# Mutating a minibinder against a Postia placenta J domain protein

The target is a J domain-containing protein from Postia placenta.

Target sequence: MAAGKTLYDILGITQGASADTVRKAYKVKALETHPDHIVDRLKHSVHTQVRTAFDVLSDPAKRRAYDNGLNFMRTRVNVNVNMNDMQAKLARERAEWARQAETRHQERMKVLREEMLASQRRYQETMAKAELRYQERMQAMEDELRRKREAERQAEGNISETYDLAGRRSYG

Starting binder: MSELEQEIYVRFLAILSTANIDDEDSEDEVFEELYEVLAEQIGVSKEEVKEFLEKNPDLMKKLRELFYFFIREMRR

Structure prediction before any mutation:
């Protein structure tokens, strides 16, 4: 639907539009596509297209070159075509490309979903590793406290051993 | 000739009209932008767009002719 539109089509006007019509159409389209009204990233792209169309069509030199480029294409296109056959052919070609684009879009969405799932798995693995490290720290802290209590008992035992021979206590 | 070819041609003309092209050395940059724009519009990779266009040398010739025509037009 949006594919292959002229800059006039983007603004919703005809090629013969006056400069005032171009400006008025820009104001309307810019409001309709303004990011404040729609929070989607795709809206940013459409809004940019509207501004780009205005930048070209509001500049007389750029508009002249654009119009001459359109005429260049039209003079090189053979016009020996039946209108009913042309409309049917155009409909078929647009439908074919739309089907191909939809297929590629779905394939791209599959890849994106797979990447998201892989990222989620990596995040879960990171969280699991962080939890394991936390548990290892807590165990190390418990072990350190246990060693401190053991050292306190040794200190009390050393007081009890002070009236034996120097450092020679018969246990183990 | 086809509707698809005309749509690609018109998109390329829009790119040419918005770019501040200096000379013929800008050809690769403009074609690269065309690939990017079509890829985003269709929802495919840029490489898939390149492959499609390479299979249509008549269209590529017309796009190059438009590029050189447009440069001369802007120099006037």
């Amino acid at each position: 639907m949006a594919a292959g539109k002229t800059l006039y089509d983007i603004l919703g006007i005809t090629q013969g539009a006056s400069a005032d019509t171009v400006r008025k159409a820009y104001k309307v389209k810019a409001l309709e596509t303004h990011p404040d009204h729609i929070v989607d990233r795709l809206k940013h792209s459409v809004h940019t297209q509207v501004r780009t169309a205005f930048d070209v069509l509001s500049d007389p030199a750029k508009r002249r070159a654009y119009d001459n480029g359109l005429n260049f294409m039209r003079t090189r296109v053979n016009v020996n075509v039946n209108m009913n056959d042309m409309q049917a052919k155009l409909a078929r070609e647009r439908a074919e490309w739309a089907r191909q684009a939809e297929t590629r879009h779905q394939e791209r969405m599959k890849v994106l979903r797979e990447e998201m799932l892989a990222s989620q798995r990596r995040y879960q693995e990171t969280m699991a590793k962080a939890e394991l490290r936390y548990q290892e720290r807590m165990q190390a802290m418990e072990d350190e406290l246990r060693r401190k209590r053991e050292a306190e008992r040794q200190a009390e035992g050393n007081i009890s051993e002070t009236y034996d021979l120097a450092g020679r206590r018969s246990y183990g | 000739m086809s509707e698809l070819e005309q749509e690609i041609y018109v998109r390329f003309l829009a790119i040419l009209s918005t770019a501040n092209i200096d000379d013929e050395d800008s050809e690769d940059e403009v074609f690269e932008e065309l690939y990017e724009v079509l890829a985003e519009q269709i929802g495919v990779s840029k490489e898939e767009v390149k492959e499609f266009l390479e299979k249509n040398p008549d269209l590529m010739k017309k796009l190059r002719e438009l590029f050189y025509f447009f440069i001369r037009e802007m120099r006037r």

Nothing here was tested at the bench: all structures and effects on binding are computed predictions.

## 1. E3->P

One would expect the E3->P variant to bind more tightly than the starting design. The glutamate in the binder's first helix has no lasting contact, whereas proline nestles against target M86, K89 and L90. Proline is well tolerated in a helix's first turn, and its ring plausibly suits this largely nonpolar patch. The binder also shifts, bringing its L4 against target L90 and E93. This candidate becomes the reference.

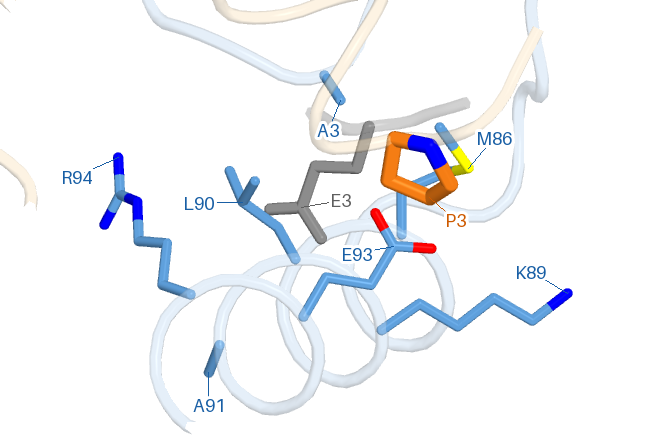
E3->P near target M86, K89 and L90, with the old side chain gray, the new one orange and target residues blue. Each close-up shows one of several predicted models, with close polar atoms joined by dashes; the description keeps to bonds found in a majority of the models.

## 2. L13->A

With L13->A, the binder is expected to bind far less tightly. The leucine in helix 1 rests against target Y66, G69 and L70, and without it the model finds no reliable binding arrangement. Glycine leaves room on a helix surface that a neighbour's side chain can fill, and alanine is probably too short to do so. L13 stays.

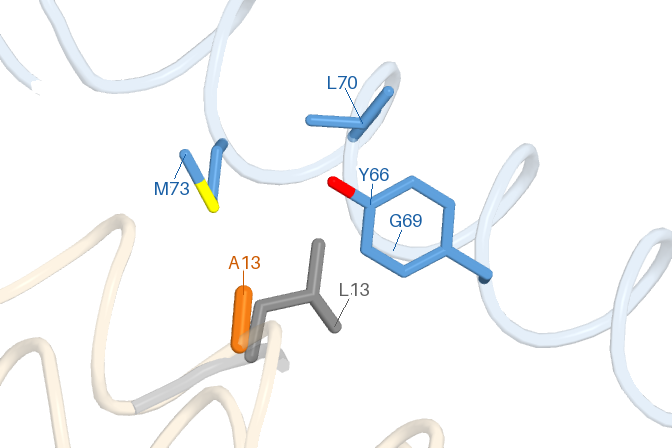
L13->A laid onto the reference pose, beside target Y66, G69, L70 and M73.

## 3. V10->N/E27->H/E73->D

Probably, V10->N/E27->H/E73->D leaves the binder holding the target much more weakly. No convincing complex emerges. In the reference, binder V10 lies against target T6 and M73, binder E73 hydrogen-bonds to target N68, and binder E27 has no stable partner. A polar amide in valine's place or a shorter acid at 73 could each be costly, but their effects cannot be separated. The reference stands.

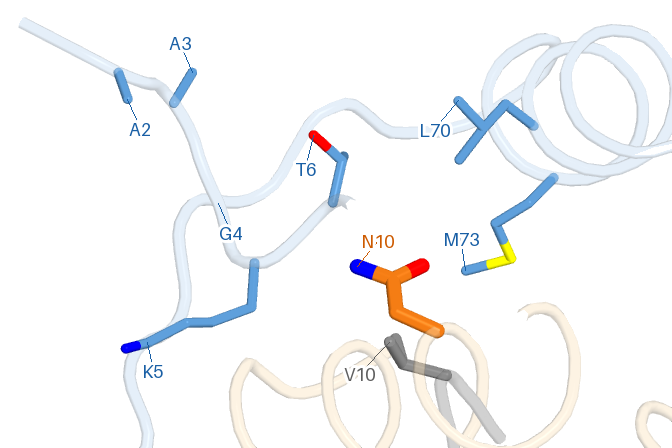
V10->N among target residues including G4, T6, L70 and M73.

## 4. Q6->I/L13->I/V44->W

The prediction for Q6->I/L13->I/V44->W is weaker binding. Binder Q6 hydrogen-bonds to the backbone of target A3, which isoleucine's side chain cannot do; it meets target V79 instead. Binder I13 keeps leucine's partners and adds target M73, while W44, in a binder loop, keeps target W97 but loses A101. The missing hydrogen bond is one possible cause, and none of the three mutations is kept.

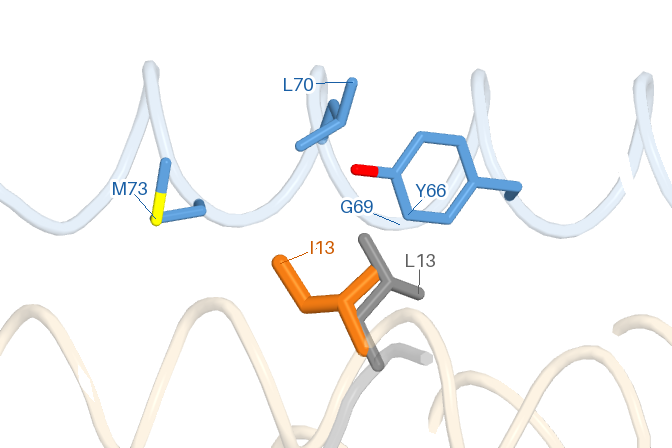
L13->I beside target Y66, G69, L70 and M73.

## 5. Q6->R/A14->K/E40->T

Compared with the reference, Q6->R/A14->K/E40->T should bind much more weakly. Its position on the target is uncertain. Binder Q6 had sat against target A3 and V77, and binder A14 had just grazed target L7 and Y66, so long, charged side chains may fit poorly at either spot. Binder E40 had no persistent contact to lose. The candidate is dropped.

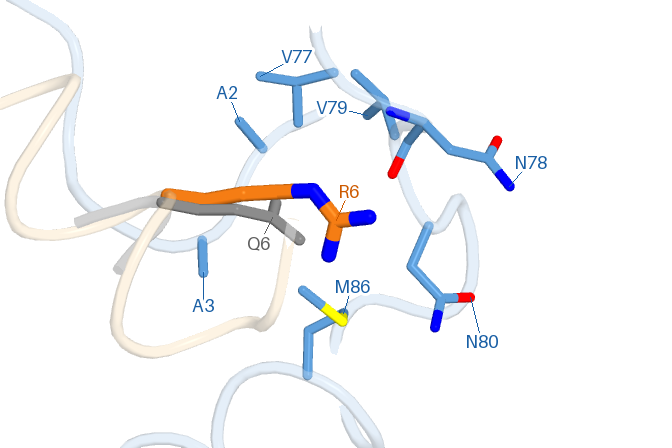
Q6->R laid onto the reference pose, near target A3, V77, V79 and M86.

## 6. N20->D/K62->V/L66->F

With N20->D/K62->V/L66->F, predicted binding is far weaker. Locally, little changes: binder position 20 loses a glancing contact with target K62, position 62 still brushes target R76, and position 66 still meets target F72. Farther away, binder I42 and V49 lose target R94 and W97, respectively. These contacts do not clearly explain so large a drop. The reference is unchanged.

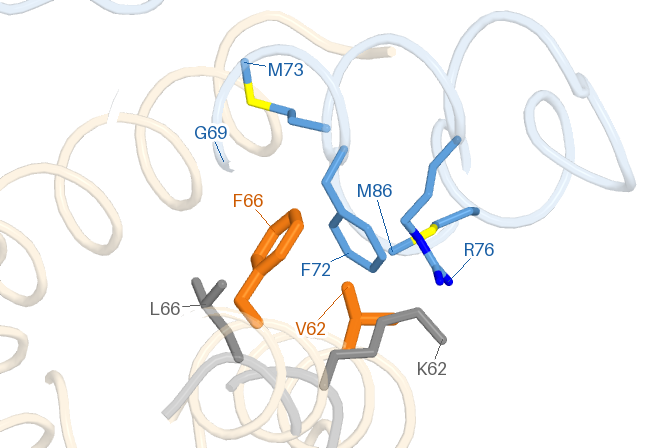
L66->F and K62->V near target F72, M73 and R76.

## 7. S17->A/I42->Y/K62->M

S17->A/I42->Y/K62->M probably tightens the binder's hold on the target. Alanine at 17 keeps serine's partners, target V56 and Y66, and may suit their nonpolar surfaces better. Tyrosine at 42, in helix 2, keeps target R94 and W97, both good company for an aromatic ring. Methionine at 62, in helix 4, settles against target R76, which the like-charged lysine only skimmed. Binder Y9 also gains a hydrogen bond to the backbone of target G69. No single mutation can take the credit, and all three enter the new reference.

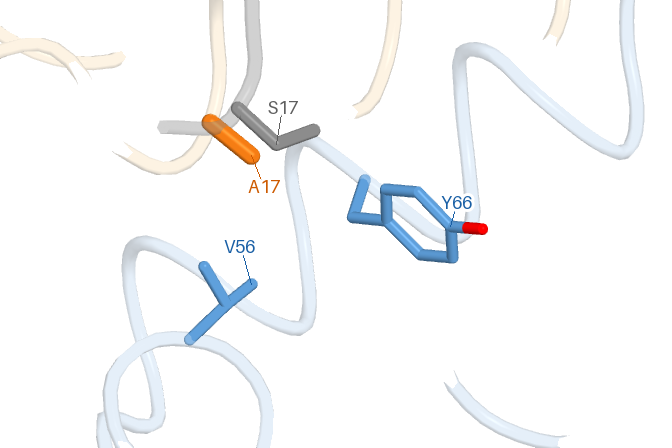
S17->A beside target V56 and Y66.

## 8. S2->T/E7->Y/A17->K

S2->T/E7->Y/A17->K is predicted to make binding much worse. The model cannot place this binder with any certainty. In the reference, binder S2 hydrogen-bonds to target E93, and binder E7 forms a salt bridge with target R94. Tyrosine cannot supply that charge pairing, and lysine may crowd target V56 and Y66, where alanine fits. Nothing is carried forward.

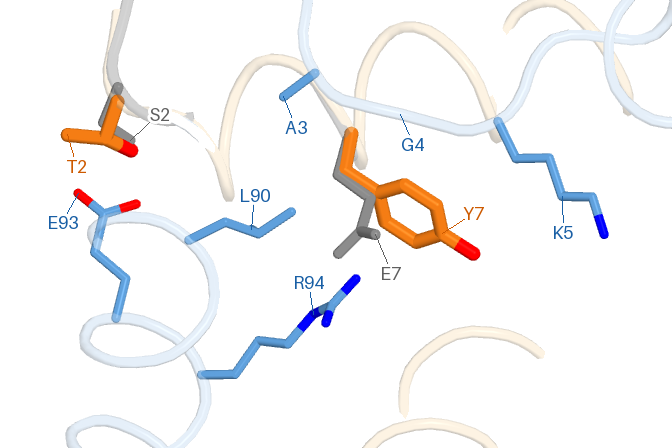
E7->Y and S2->T laid onto the reference pose, near target G4, L90, E93 and R94.

## 9. S2->H/E48->L/E65->I

One would expect S2->H/E48->L/E65->I to bind far more weakly than the reference. Binder E48, in helix 3, forms salt bridges with target R104 and R108, whereas leucine finds no lasting partner. Histidine at 2 loses the hydrogen bond to target E93. Binder I65 does lean on target F72, but the pose shifts and binder P3 leaves target M86 and K89. The lost polar links likely outweigh the new nonpolar contact, and the reference holds.

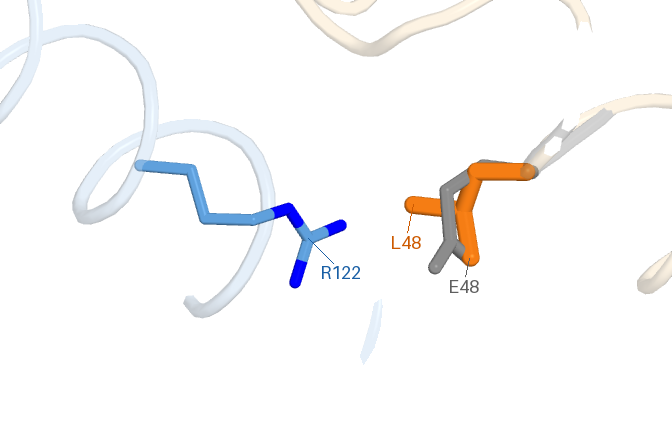
E48->L with the old binder laid onto the new pose, shown with target R122.

## 10. Y42->W/E48->V/M62->V

With Y42->W/E48->V/M62->V, the binder is expected to hold on much less tightly. The pose moves: W42 trades target W97 for L90, V48 leaves target R104 and R108 for E93, and V62 leaves target R76 for V79. Both candidates that remove the binder's acid at 48 shift position, suggesting that its salt bridges help align the binder, though both carry other mutations. This one is set aside too.

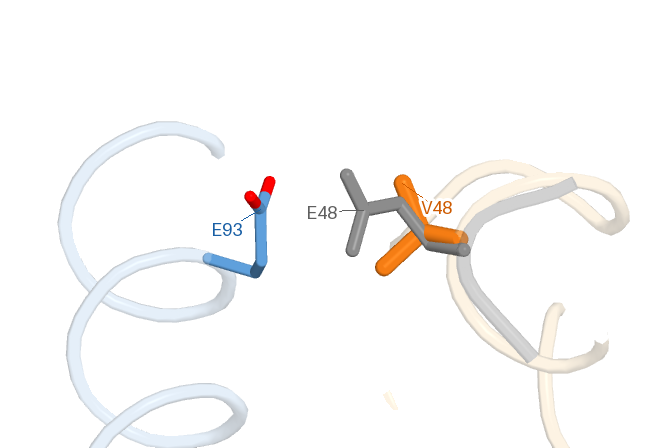
E48->V with the old binder laid onto the new pose, shown with target E93.

## 11. Y9->A

Y9->A probably leaves binding about as tight as before. Binder Y9 hydrogen-bonds to the backbone of target G69 and lies against target M73, while alanine retains only a faint touch on M73. Meanwhile, binder E65 and L66 pick up target F72, which may compensate. A well-connected side chain can apparently be dispensable. With no clear gain, the reference keeps Y9.

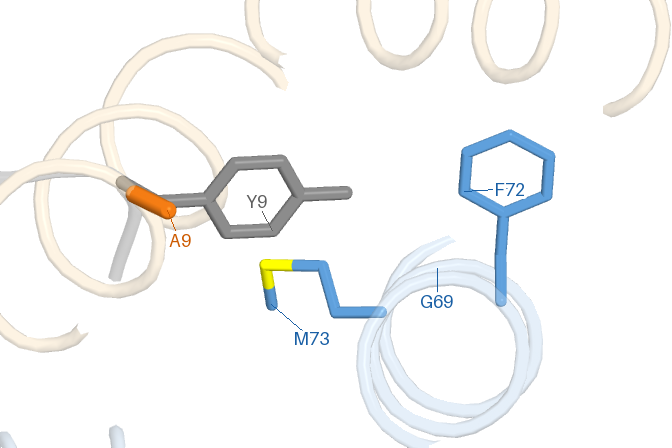
Y9->A near target G69, F72 and M73.

## 12. Y9->R

The forecast for Y9->R is poorer binding. Arginine still reaches target M73 but lacks tyrosine's hydrogen bond, and binder Q6 loses its own bond to the backbone of target A3. Since alanine is tolerated here, losing the tyrosine cannot be the whole explanation. The disturbance to Q6, or a positive charge near target R76, may be responsible. Y9 remains.

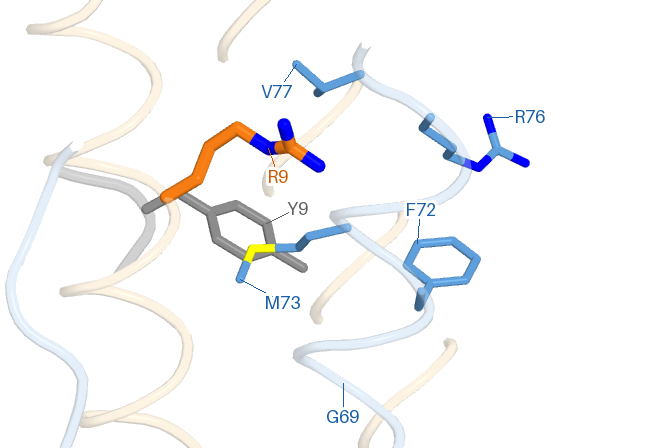
Y9->R near target G69, F72, M73 and R76.

## 13. S2->I/A17->F/E73->H

Next to the reference, S2->I/A17->F/E73->H should bind far more weakly. The model offers no trustworthy complex. Isoleucine cannot reproduce the hydrogen bond from binder S2 to target E93, and histidine removes the acid that pairs with target R64. Phenylalanine may also be too bulky beside target V56 and Y66, where the side chains that fare well are small. The candidate goes no further.

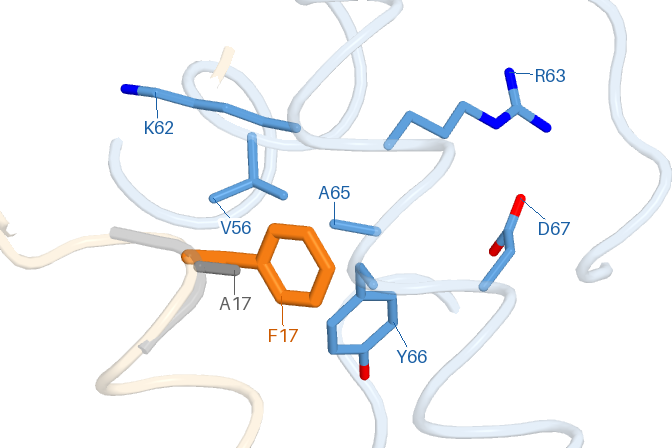
A17->F laid onto the reference pose, near target V56, K62, A65 and Y66.

## 14. Y9->A/T18->A/F52->Y

With Y9->A/T18->A/F52->Y, binding is expected to be about as tight as the reference's. Alanine at 9 again gives up the hydrogen bond to target G69. At binder position 18, threonine's firm contact with target T52 and V56 fades to light touches, while tyrosine at 52 meets target W97 just as phenylalanine does. Binder R11 and N20 gain contacts with target Q49 and K62, perhaps offsetting the losses. The reference is retained.

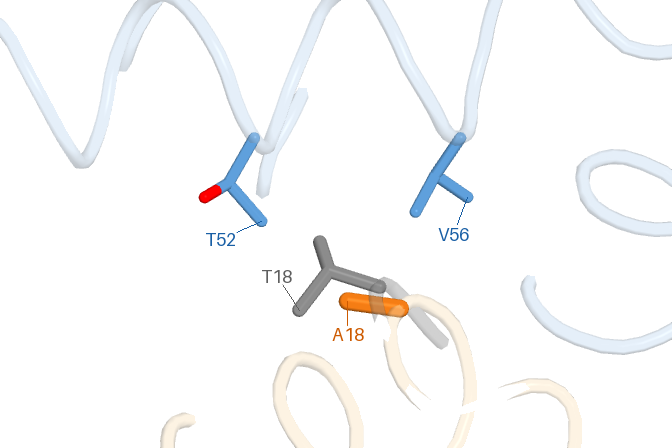
T18->A beside target T52 and V56.

## 15. N20->Q/F52->M/M62->V

In all likelihood, N20->Q/F52->M/M62->V leaves the binder with a much weaker grip. No dependable placement is found. The mutations remove the binder's aromatic ring from target W97 and shorten the side chain facing target R76; binder N20 had only grazed target K62. All three candidates with valine at 62 fare badly, but none tests it alone. The reference carries on.

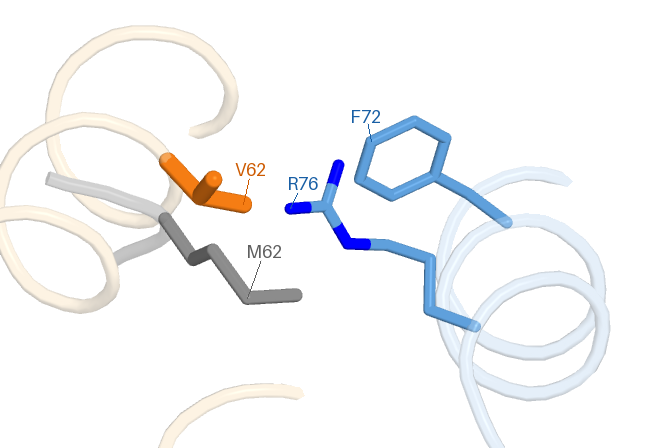
M62->V laid onto the reference pose, near target F72 and R76.

## 16. E7->M/V10->R/R76->K

E7->M/V10->R/R76->K is predicted to bind the target far worse. Methionine at 7 keeps target G4 but loses L90 and the salt bridge to R94. Arginine at 10 gains a hydrogen bond to the backbone of target G4, yet gives up M73. Lysine at the binder's last position only brushes target R64. The pose shifts and binder P3 loses its patch, suggesting that helix 1 no longer seats as it did. The mutations are discarded.

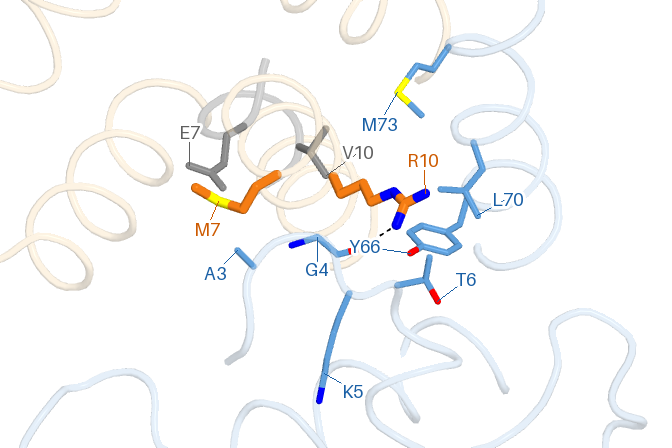
V10->R and E7->M near target G4, T6, L70 and M73.

## 17. K55->Q

One would expect the K55->Q variant to bind about as tightly as the reference. Binder K55, in helix 3, sits near the similarly charged target R104, and glutamine removes that pairing without forming a stable contact. Any repulsion is probably mild, as flexible charged side chains can turn toward water. The reference keeps K55.

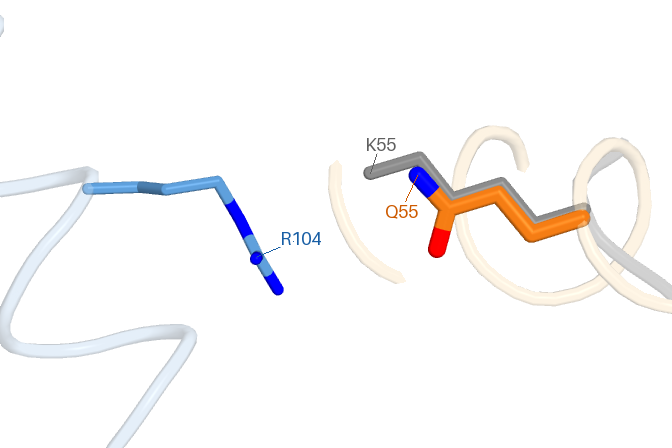
K55->Q near target R104.

## 18. Y9->I/M62->Y/M74->W

With Y9->I/M62->Y/M74->W, the binder is expected to bind far less tightly. The model cannot settle on a complex. Binder M62 had rested against target R76, and binder M74 against target K62; rigid rings may not fit where flexible methionines do. Isoleucine at 9 could also contribute, although alanine's result suggests that tyrosine itself is expendable. The reference stays.

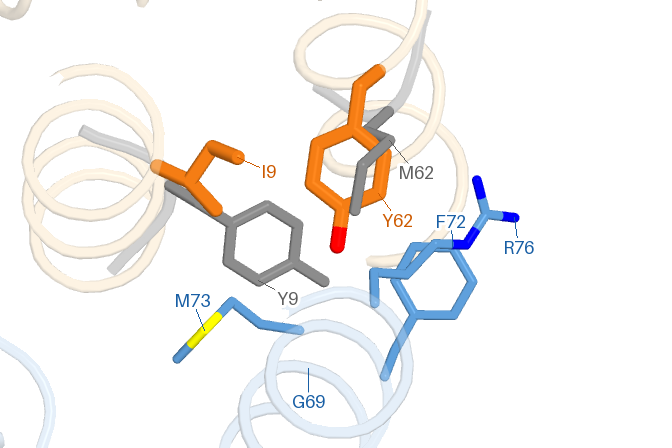
M62->Y and Y9->I near target G69, F72, M73 and R76.

## What this target wants

The best design is candidate 7, carrying E3->P/S17->A/I42->Y/K62->M. It is predicted to bind far better than the starting design, and its interface is modelled with confidence.

Final binder: MSPLEQEIYVRFLAILATANIDDEDSEDEVFEELYEVLAEQYGVSKEEVKEFLEKNPDLMKMLRELFYFFIREMRR

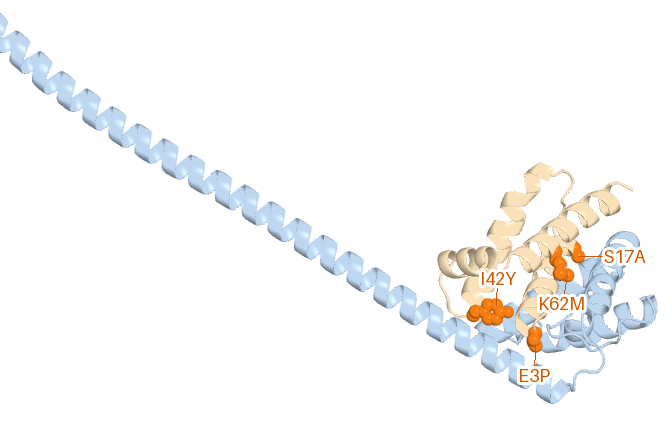
The final complex, with the target pale blue, the binder pale orange and side chains that differ from the start as orange spheres.

The predictions favor a largely nonpolar face on the binder's first helix. Single mutations give the firmest lessons: proline at 3 against target M86, K89 and L90, and a substantial hydrophobic side chain at 13, such as leucine, against target Y66, G69 and L70. Position 9 accepts tyrosine or alanine, but arginine is disfavored. Position 55 takes lysine or glutamine equally well.

The remaining preferences come from combined mutations and are less certain. They favor valine at 10 against target T6 and M73, a small residue at 17 against target V56 and Y66, aromatic rings at 42 and 52 beside target W97, and methionine at 62 along target R76. Binder acids at 7, 48 and 73 pair with target R94, R104/R108 and R64, respectively, while binder S2 and Q6 hydrogen-bond to target E93 and the backbone of A3.

The models argue against shrinking L13 to alanine and, more tentatively, against putting bulk at 17, placing polar residues at 10 or valine at 62, and trading those salt bridges and hydrogen bonds for extra hydrophobic surface.